# Sequence changes in a nanobody against a helix-turn-helix regulator

The nanobody covers a mostly helical surface on a helix-turn-helix transcriptional regulator from *Dolosigranulum pigrum*. Aromatic and aliphatic side chains lie among polar and charged ones there, and a neighboring loop extends the site. All structures and outcomes described here are computed, and none rests on a binding measurement.

Target sequence: MSVNKYIRCYRYLFSGNITLQTLADISHLSKYYISHSFKEEIGQSPIDYLNTQRIENAKILLESTNYSITEIARFTGFSSQSFFSQRFKEFIGQSPSHYRKQHVQSTSL

Starting nanobody: QVQLQESGGGLVQPGGSLRLSCAASGTGFDLSFFGWYRQAPGKERELVASINPAGNTLYAESVEGRFTISRDNVKNTLYLQMNSLKPEDTAMYYCRDFNDKSWGQGTQVTVSS

Predicted structure:
């Protein structure tokens, strides 16, 4: 399996609301093979990797801008602010709003 | 490993236009979130425009309606079209790859009569 096929799968994950089944259809590979091969090379499943990247980019926007939590959620690819806030808390350990406030306080010290 | 090179800055009169470019080398351009920042003398860098892999954009209030960020995934190039330029837009402009946390070296924009 060439590296280009993995890169192509990444593009589709980031470009819209797609599922592992969608990736399988586009790449002409089974869902099992995509997930397994991706995890062997990257250390995470395709969906876990996508969510990690979305949350890391959200951290940058929370730290660097005054965009609303709703705007950040949509911009980073989450379907709603509620779902974004839940996933962010699961990954980071605190809500997006609390994270933003703590970043300002950390800078002040 | 991504390297970024800004170009297109210069001296322009108020009301004028400039188009900045950010050429990226390396892999992963089409998967990256990008931003244009600016830093005026004596001020901190501020994020003025952002674009995600799907092409959706966000802008700082101070530039909305005047600046347009775009990307060309074939040429691996990020753009900032700046219209209706004002003296307060004078700054060093930087592109940034959010996923690789890389910065470019900057290109100077000076707006004066």

Residues are numbered sequentially along each chain, without an antibody numbering scheme. Of the nanobody's three binding loops, CDR1 initially meets target Y10, R11, N57, F75 and T76. CDR2 lies against target F14, S15, Y67 and F75, and CDR3 reaches target I60 and L61. Every change is in the nanobody, and each mutant is compared with the parent sequence, meaning the best design so far.

## L58M

L58 in CDR2 rests against target Y67 and F75. Methionine leaves predicted affinity about the same, so leucine stays. M58 additionally reaches target L61, E71 and I72, but the nanobody shifts and its L31 leaves target Y10. These gains and losses may offset one another.

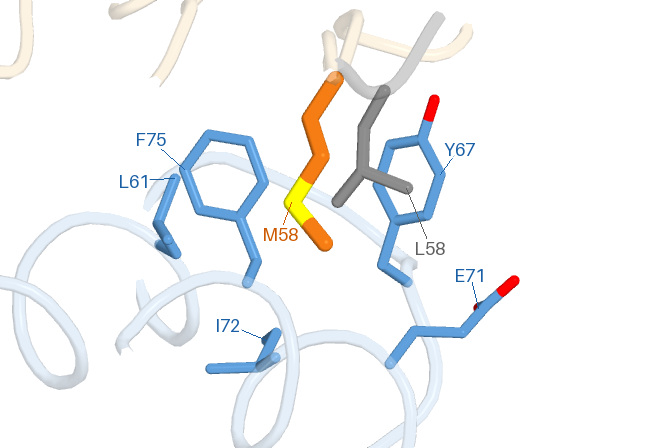
L58M beside target L61, Y67, E71, I72 and F75, with the old side chain gray, the new one orange and target residues blue. Throughout, dashed lines are the polar contacts of just the one model drawn; the text counts only contacts that most of the models share.

## Y59S

Y59 in CDR2 only grazes target Y67. The serine mutant is a comparable predicted binder and is not adopted. Its backbone forms a hydrogen bond to target Y67, and the similar outcome suggests that the original ring contributes little.

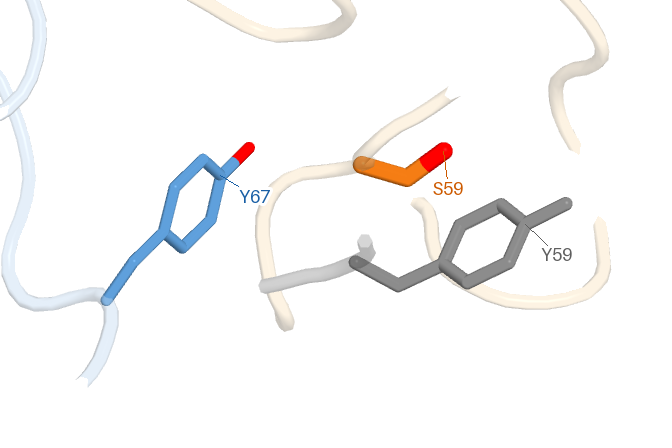
Y59S next to target Y67.

## G28L/Y59L

G28 in CDR1 has no stable target contact, and Y59 lies at the edge of target Y67. With leucine at both positions, predicted affinity increases, and this mutant becomes the parent sequence.

L28 lies against target I7, I42 and Y49, while the L59 backbone hydrogen-bonds to target Y67. Nanobody L31 also gains contact with target F38, and nanobody F33 with target Q53. Covering a hydrophobic patch that glycine cannot reach is a plausible benefit, although neither change is tested alone.

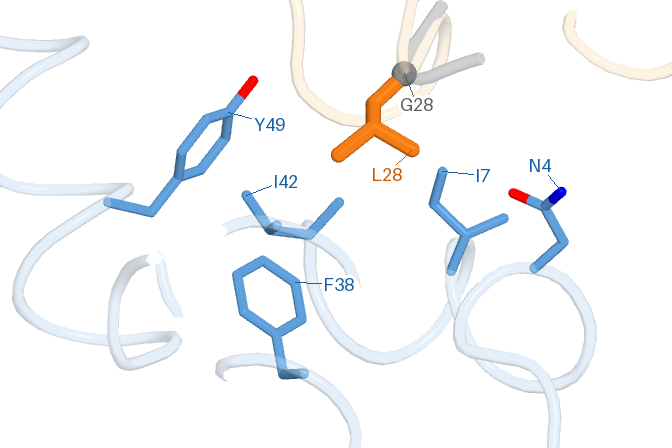
G28L near target N4, I7, F38, I42 and Y49, with the old binder laid onto the new pose.

## L31I/F33Y

In CDR1, L31 touches target I7, Y10, R11, F38 and Y49, and F33 touches target F14, Q53, N57, F75 and T76. The double change is expected to enhance affinity and is carried forward.

I31 keeps the leucine's partners, adds target F14 and bonds through its backbone to target Q53. Y33 loses target F14 but hydrogen-bonds to the backbone of target T76. Elsewhere, nanobody D30 settles against target R11, and nanobody A54 and N99 gain hydrogen bonds to target S15 and N57, respectively. Nanobody L28 leaves target Y49, and nanobody P53 leaves target F14. The pair may help by preserving hydrophobic bulk while allowing more polar contacts.

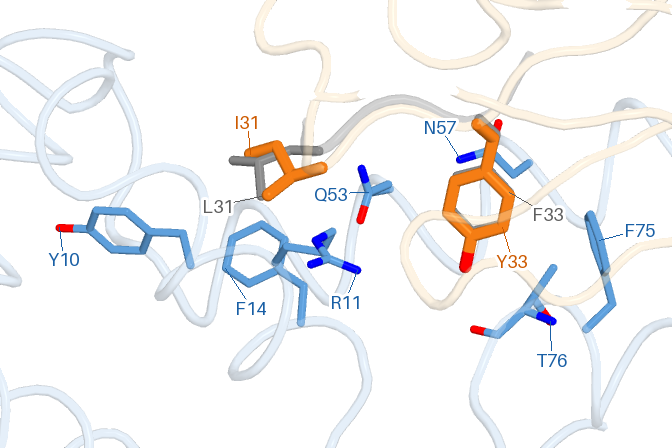
L31I/F33Y among target Y10, R11, F14, Q53, N57, F75 and T76.

## S50E/I51E

S50 in CDR2 sits against target F75, which I51 only brushes. Two glutamates give a far poorer predicted binder, and both are discarded. No reliable binding arrangement emerges. Burying negative charge beside an aromatic ring is probably costly, and replacing I51, which usually points into the nanobody fold, may also disturb the loop.

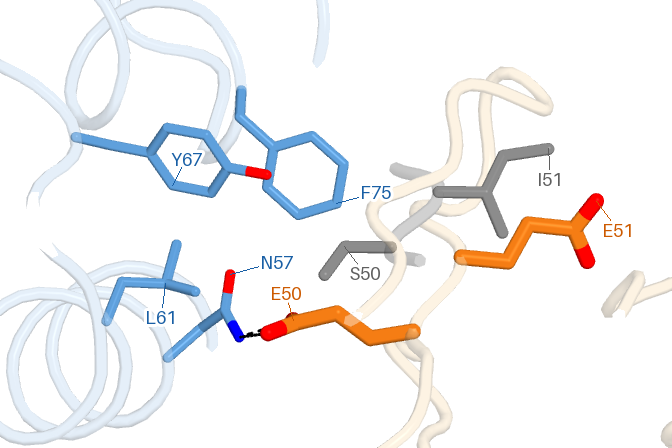
S50E/I51E with target N57, L61, Y67 and F75.

## F98L

F98 in CDR3 contacts target N57 and I60. Leucine makes a better predicted binder and enters the parent sequence. L98 retains only target I60, while nanobody N99 gains a hydrogen bond to target Y49 and nanobody A54 loses its bond to target S15. The smaller side chain may let CDR3 settle more favorably while still covering a hydrophobic spot.

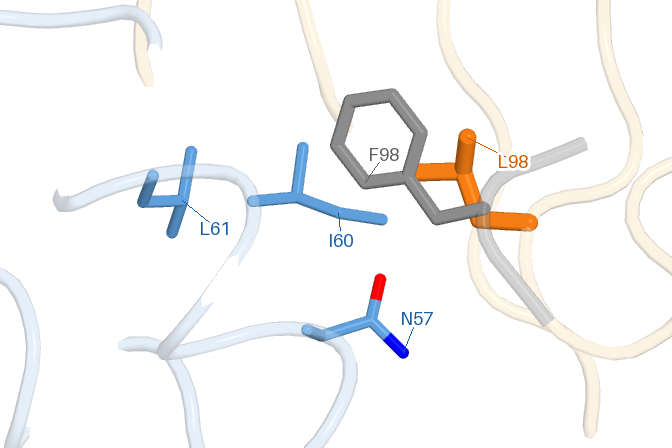
F98L beside target N57, I60 and L61.

## P53E

P53 in CDR2 makes only marginal contact with target R11. Predicted affinity decreases sharply with glutamate, so proline stays. The mutant cannot be placed on the target with confidence, despite the possibility of pairing with that arginine. Proline restricts the backbone, and its value may lie in shaping the loop.

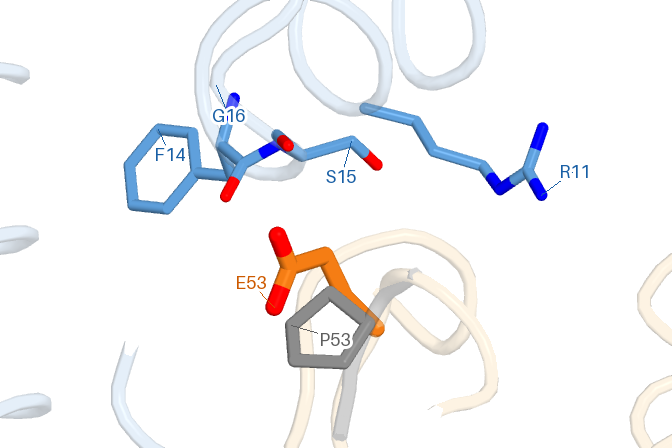
P53E near target R11, F14, S15 and G16, with the mutant laid onto the earlier design's pose.

## L98I

L98 lies against target I60. Its isomer isoleucine is expected to reduce affinity and is not kept. I98 touches target N57 as well as I60, but nanobody N99 loses target Y49 and Q53, and nanobody K101 loses its salt bridge to target E56. Branching closer to the backbone may pull these polar CDR3 neighbors out of position.

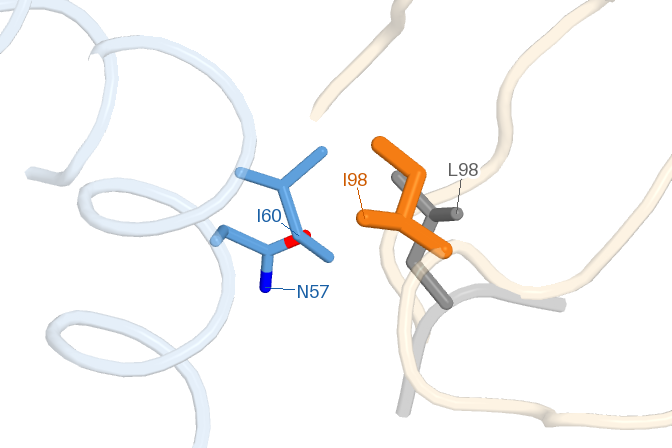
L98I beside target N57 and I60.

## L59I/N99K

The L59 backbone bonds to target Y67, while N99 in CDR3 hydrogen-bonds to target Y49 and touches Q53. This mutant is a much poorer predicted binder, and the parent sequence stands.

I59 has no lasting contact, and K99 merely skims target Q53 and N57. Nanobody L28, I31 and L98 also lose target I42, I7 and I60, respectively. A long, charged lysine may fit badly where a short amide forms a hydrogen bond, though the two changes cannot be separated.

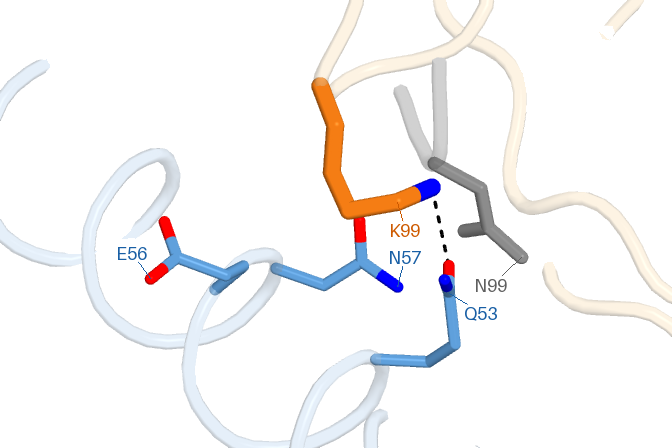
N99K near target Q53, E56 and N57, with the old binder laid onto the new pose.

## P53T

Threonine replaces P53, the CDR2 residue at the fringe of target R11. The change is expected to reduce affinity greatly and is dropped. The modelled complex has no dependable geometry. Because a small neutral residue fares like glutamate, loss of the proline ring is a likelier cause than charge.

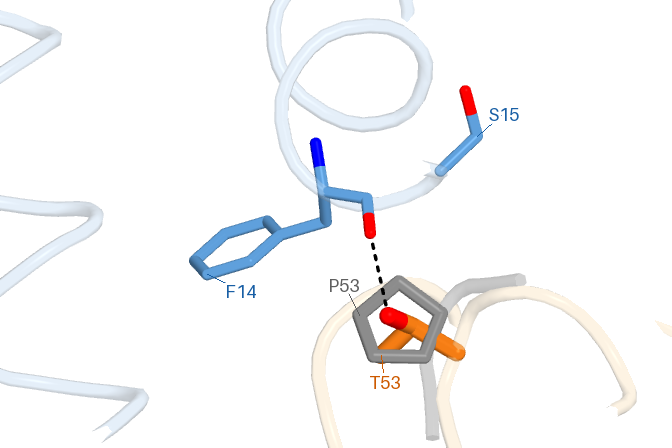
P53T with target F14 and S15.

## Y33L/I51W

Y33 rests on target N57 and F75, and I51 lightly touches the same F75. Predicted affinity decreases steeply, and neither change is retained. The mutant's position on the target is uncertain. Leucine removes a broad ring and its hydroxyl, while tryptophan may crowd the base of CDR2, so either could be responsible.

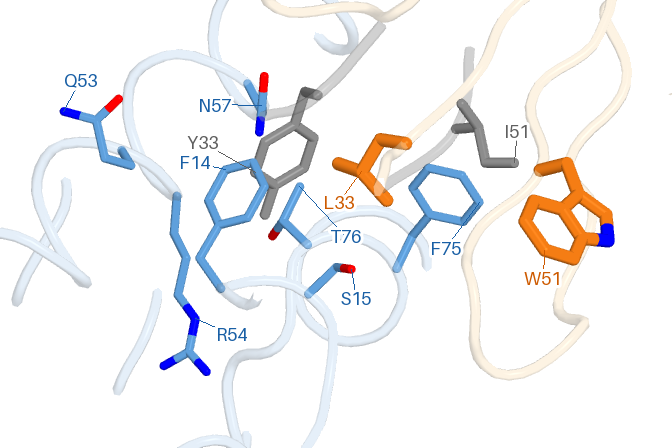
Y33L/I51W with target F14, S15, Q53, R54, N57, F75 and T76.

## Y33V/S50N

Y33 and S50 both contact target F75, and Y33 also meets target N57. The result is a far poorer predicted binder, which is set aside.

V33 touches target F14, N57 and F75, and N50 touches target F75 and hydrogen-bonds to Y67. Nanobody L47 and P53 gain contacts too, but nanobody I31 loses target F14 and nanobody L59 loses its bond to target Y67. The contacts alone do not explain so large a decline.

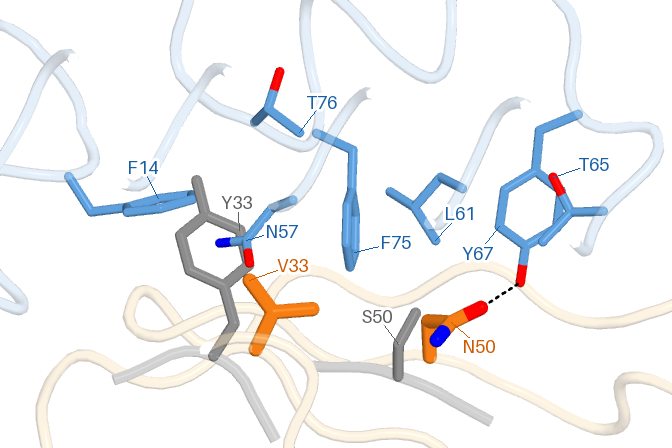
Y33V/S50N among target F14, N57, L61, T65, Y67, F75 and T76.

## Y33N

Here only Y33 changes, giving up the ring that lies on target N57 and F75. Asparagine is expected to reduce affinity substantially, so tyrosine remains. No well-defined complex is predicted. A short amide can form hydrogen bonds, but it probably cannot replace the ring's reach and packing surface.

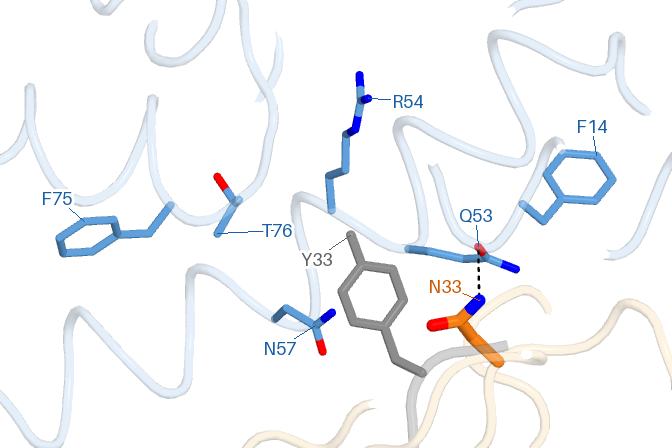
Y33N near target F14, Q53, R54, N57, F75 and T76.

## Y33L

Leucine replaces Y33 against target N57 and F75, this time with nanobody I51 intact. Predicted affinity decreases markedly, and the change is rejected. Again the nanobody has no convincing placement. Y33L is thus sufficient for a large predicted loss without I51W, which suggests that hydrophobicity cannot substitute for an aromatic ring here.

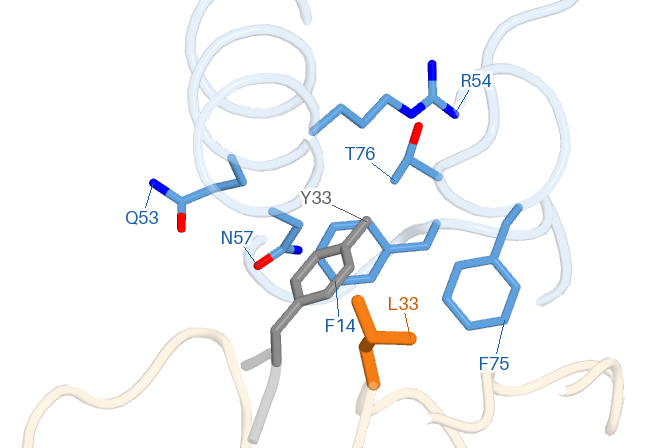
Y33L near target F14, Q53, R54, N57, F75 and T76.

## L59P

L59 engages target Y67 through a backbone hydrogen bond. With proline, predicted affinity is essentially unchanged, and the parent sequence keeps leucine. The bond persists. Since proline has no amide hydrogen, the interaction probably uses the carbonyl oxygen, which any residue can supply.

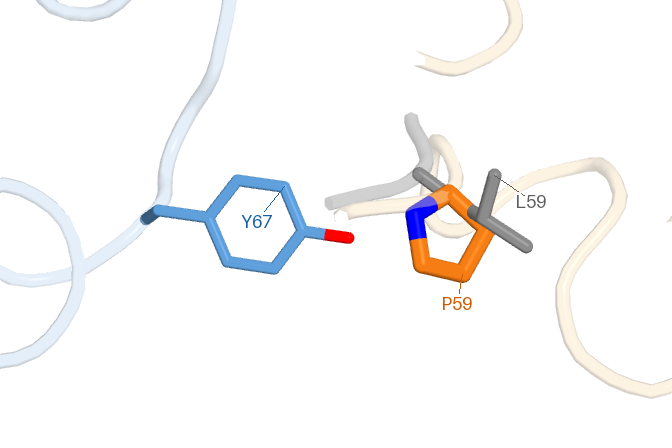
L59P next to target Y67.

## D30E/S32R

In CDR1, D30 lies against target I7 and R11, whereas S32 has no consistent partner. The pair is expected to have little effect on affinity and is not adopted.

E30 touches target I7 and R8, R32 hydrogen-bonds to target Y49 and Q53, and nanobody Y33 gains target Q53. However, nanobody N99 loses target Y49 and Q53, and nanobody L98 loses target I60. Arginine appears to take over partners that CDR3 already serves, which would leave little net gain.

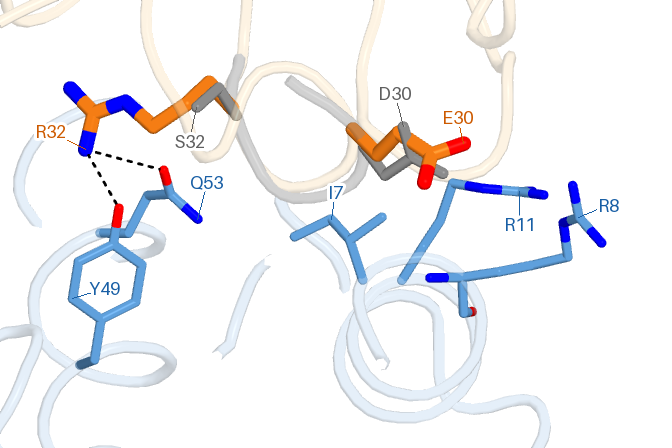
D30E/S32R among target I7, R8, R11, Y49 and Q53.

## L58V/L59V

L58 contacts target Y67 and F75, and the L59 backbone bonds to that Y67. Two valines yield a similar predicted binder, so the leucines stay. All these interactions survive, suggesting that this stretch of CDR2 tolerates shorter hydrophobic side chains.

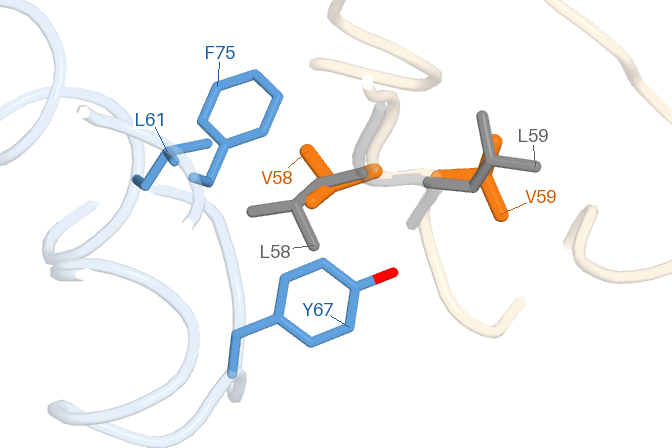
L58V/L59V beside target L61, Y67 and F75.

## D30Y/P53H

D30 contacts target I7 and R11, while P53 only just reaches that arginine. A large decrease in predicted affinity follows, and the parent sequence is retained. The arrangement is too uncertain to assign contacts. Losing proline could suffice, as with the other changes at position 53, but removing an acid beside target R11 may add to the cost.

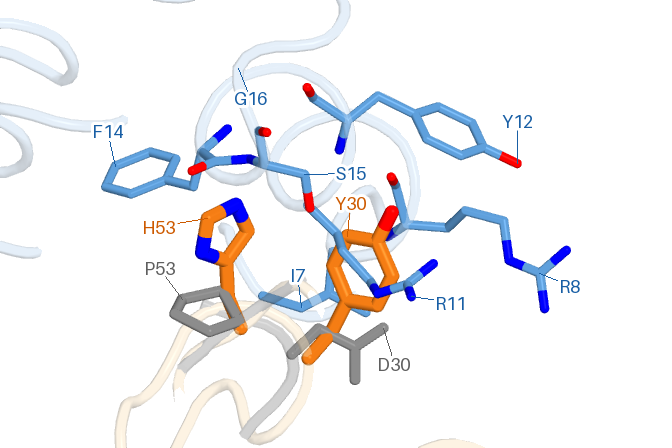
D30Y/P53H near target I7, R8, R11, F14 and S15, with the mutant laid onto the earlier design's pose.

## S50T

S50 presents a small hydroxyl side chain to target F75. Predicted affinity increases with threonine, and the change is kept. T50 maintains the contact, and nanobody N56 now meets target F75 as well. The extra methyl group may tighten the fit around this ring without introducing charge or much bulk.

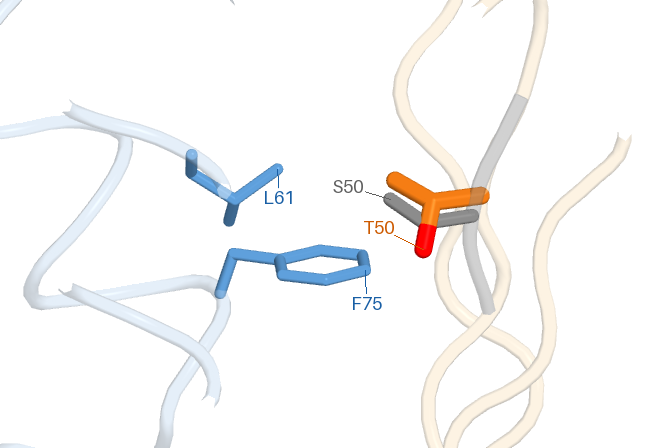
S50T beside target L61 and F75.

## G28L/L31I/F33Y/S50T/Y59L/F98L

The best design overall combines these six changes. It is a far better predicted binder than the starting nanobody, and its interface is modelled with confidence.

Final nanobody: QVQLQESGGGLVQPGGSLRLSCAASGTLFDISYFGWYRQAPGKERELVATINPAGNTLLAESVEGRFTISRDNVKNTLYLQMNSLKPEDTAMYYCRDLNDKSWGQGTQVTVSS

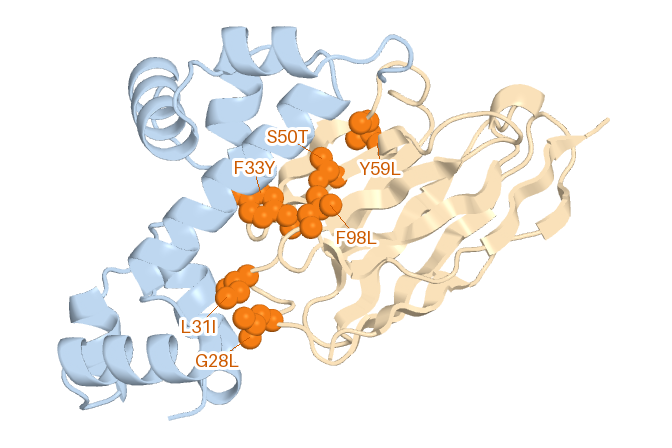
The whole final complex, with the target pale blue, the binder pale orange and side chains that differ from the start as orange spheres.

The predictions favor hydrophobic coverage of two target regions. In one, aliphatic side chains at nanobody positions 28 and 31 cover target V3, I7, Y10, F14, I42 and Y49, next to a salt bridge from nanobody D30 to target R11. In the other, nanobody Y33, T50, N52, N56 and L58 surround target F75, with N52 bonding to its backbone. The preferred side chains here are an aromatic ring at 33 and a small, neutral threonine at 50. Position 58 accepts leucine, methionine or valine, and position 59 accepts varied residues where its backbone bond to target Y67 survives.

In CDR3, the predictions favor leucine at 98 against target I60, with N99 hydrogen-bonding to target Y49 and N57, and K101 pairing with target E56. They disfavor replacing nanobody P53, removing the ring at 33 or placing isoleucine at 98. Glutamates at 50 and 51 and lysine at 99 also look unfavorable, though that evidence comes only from paired changes. New contacts that simply displace existing ones offer little expected gain in affinity.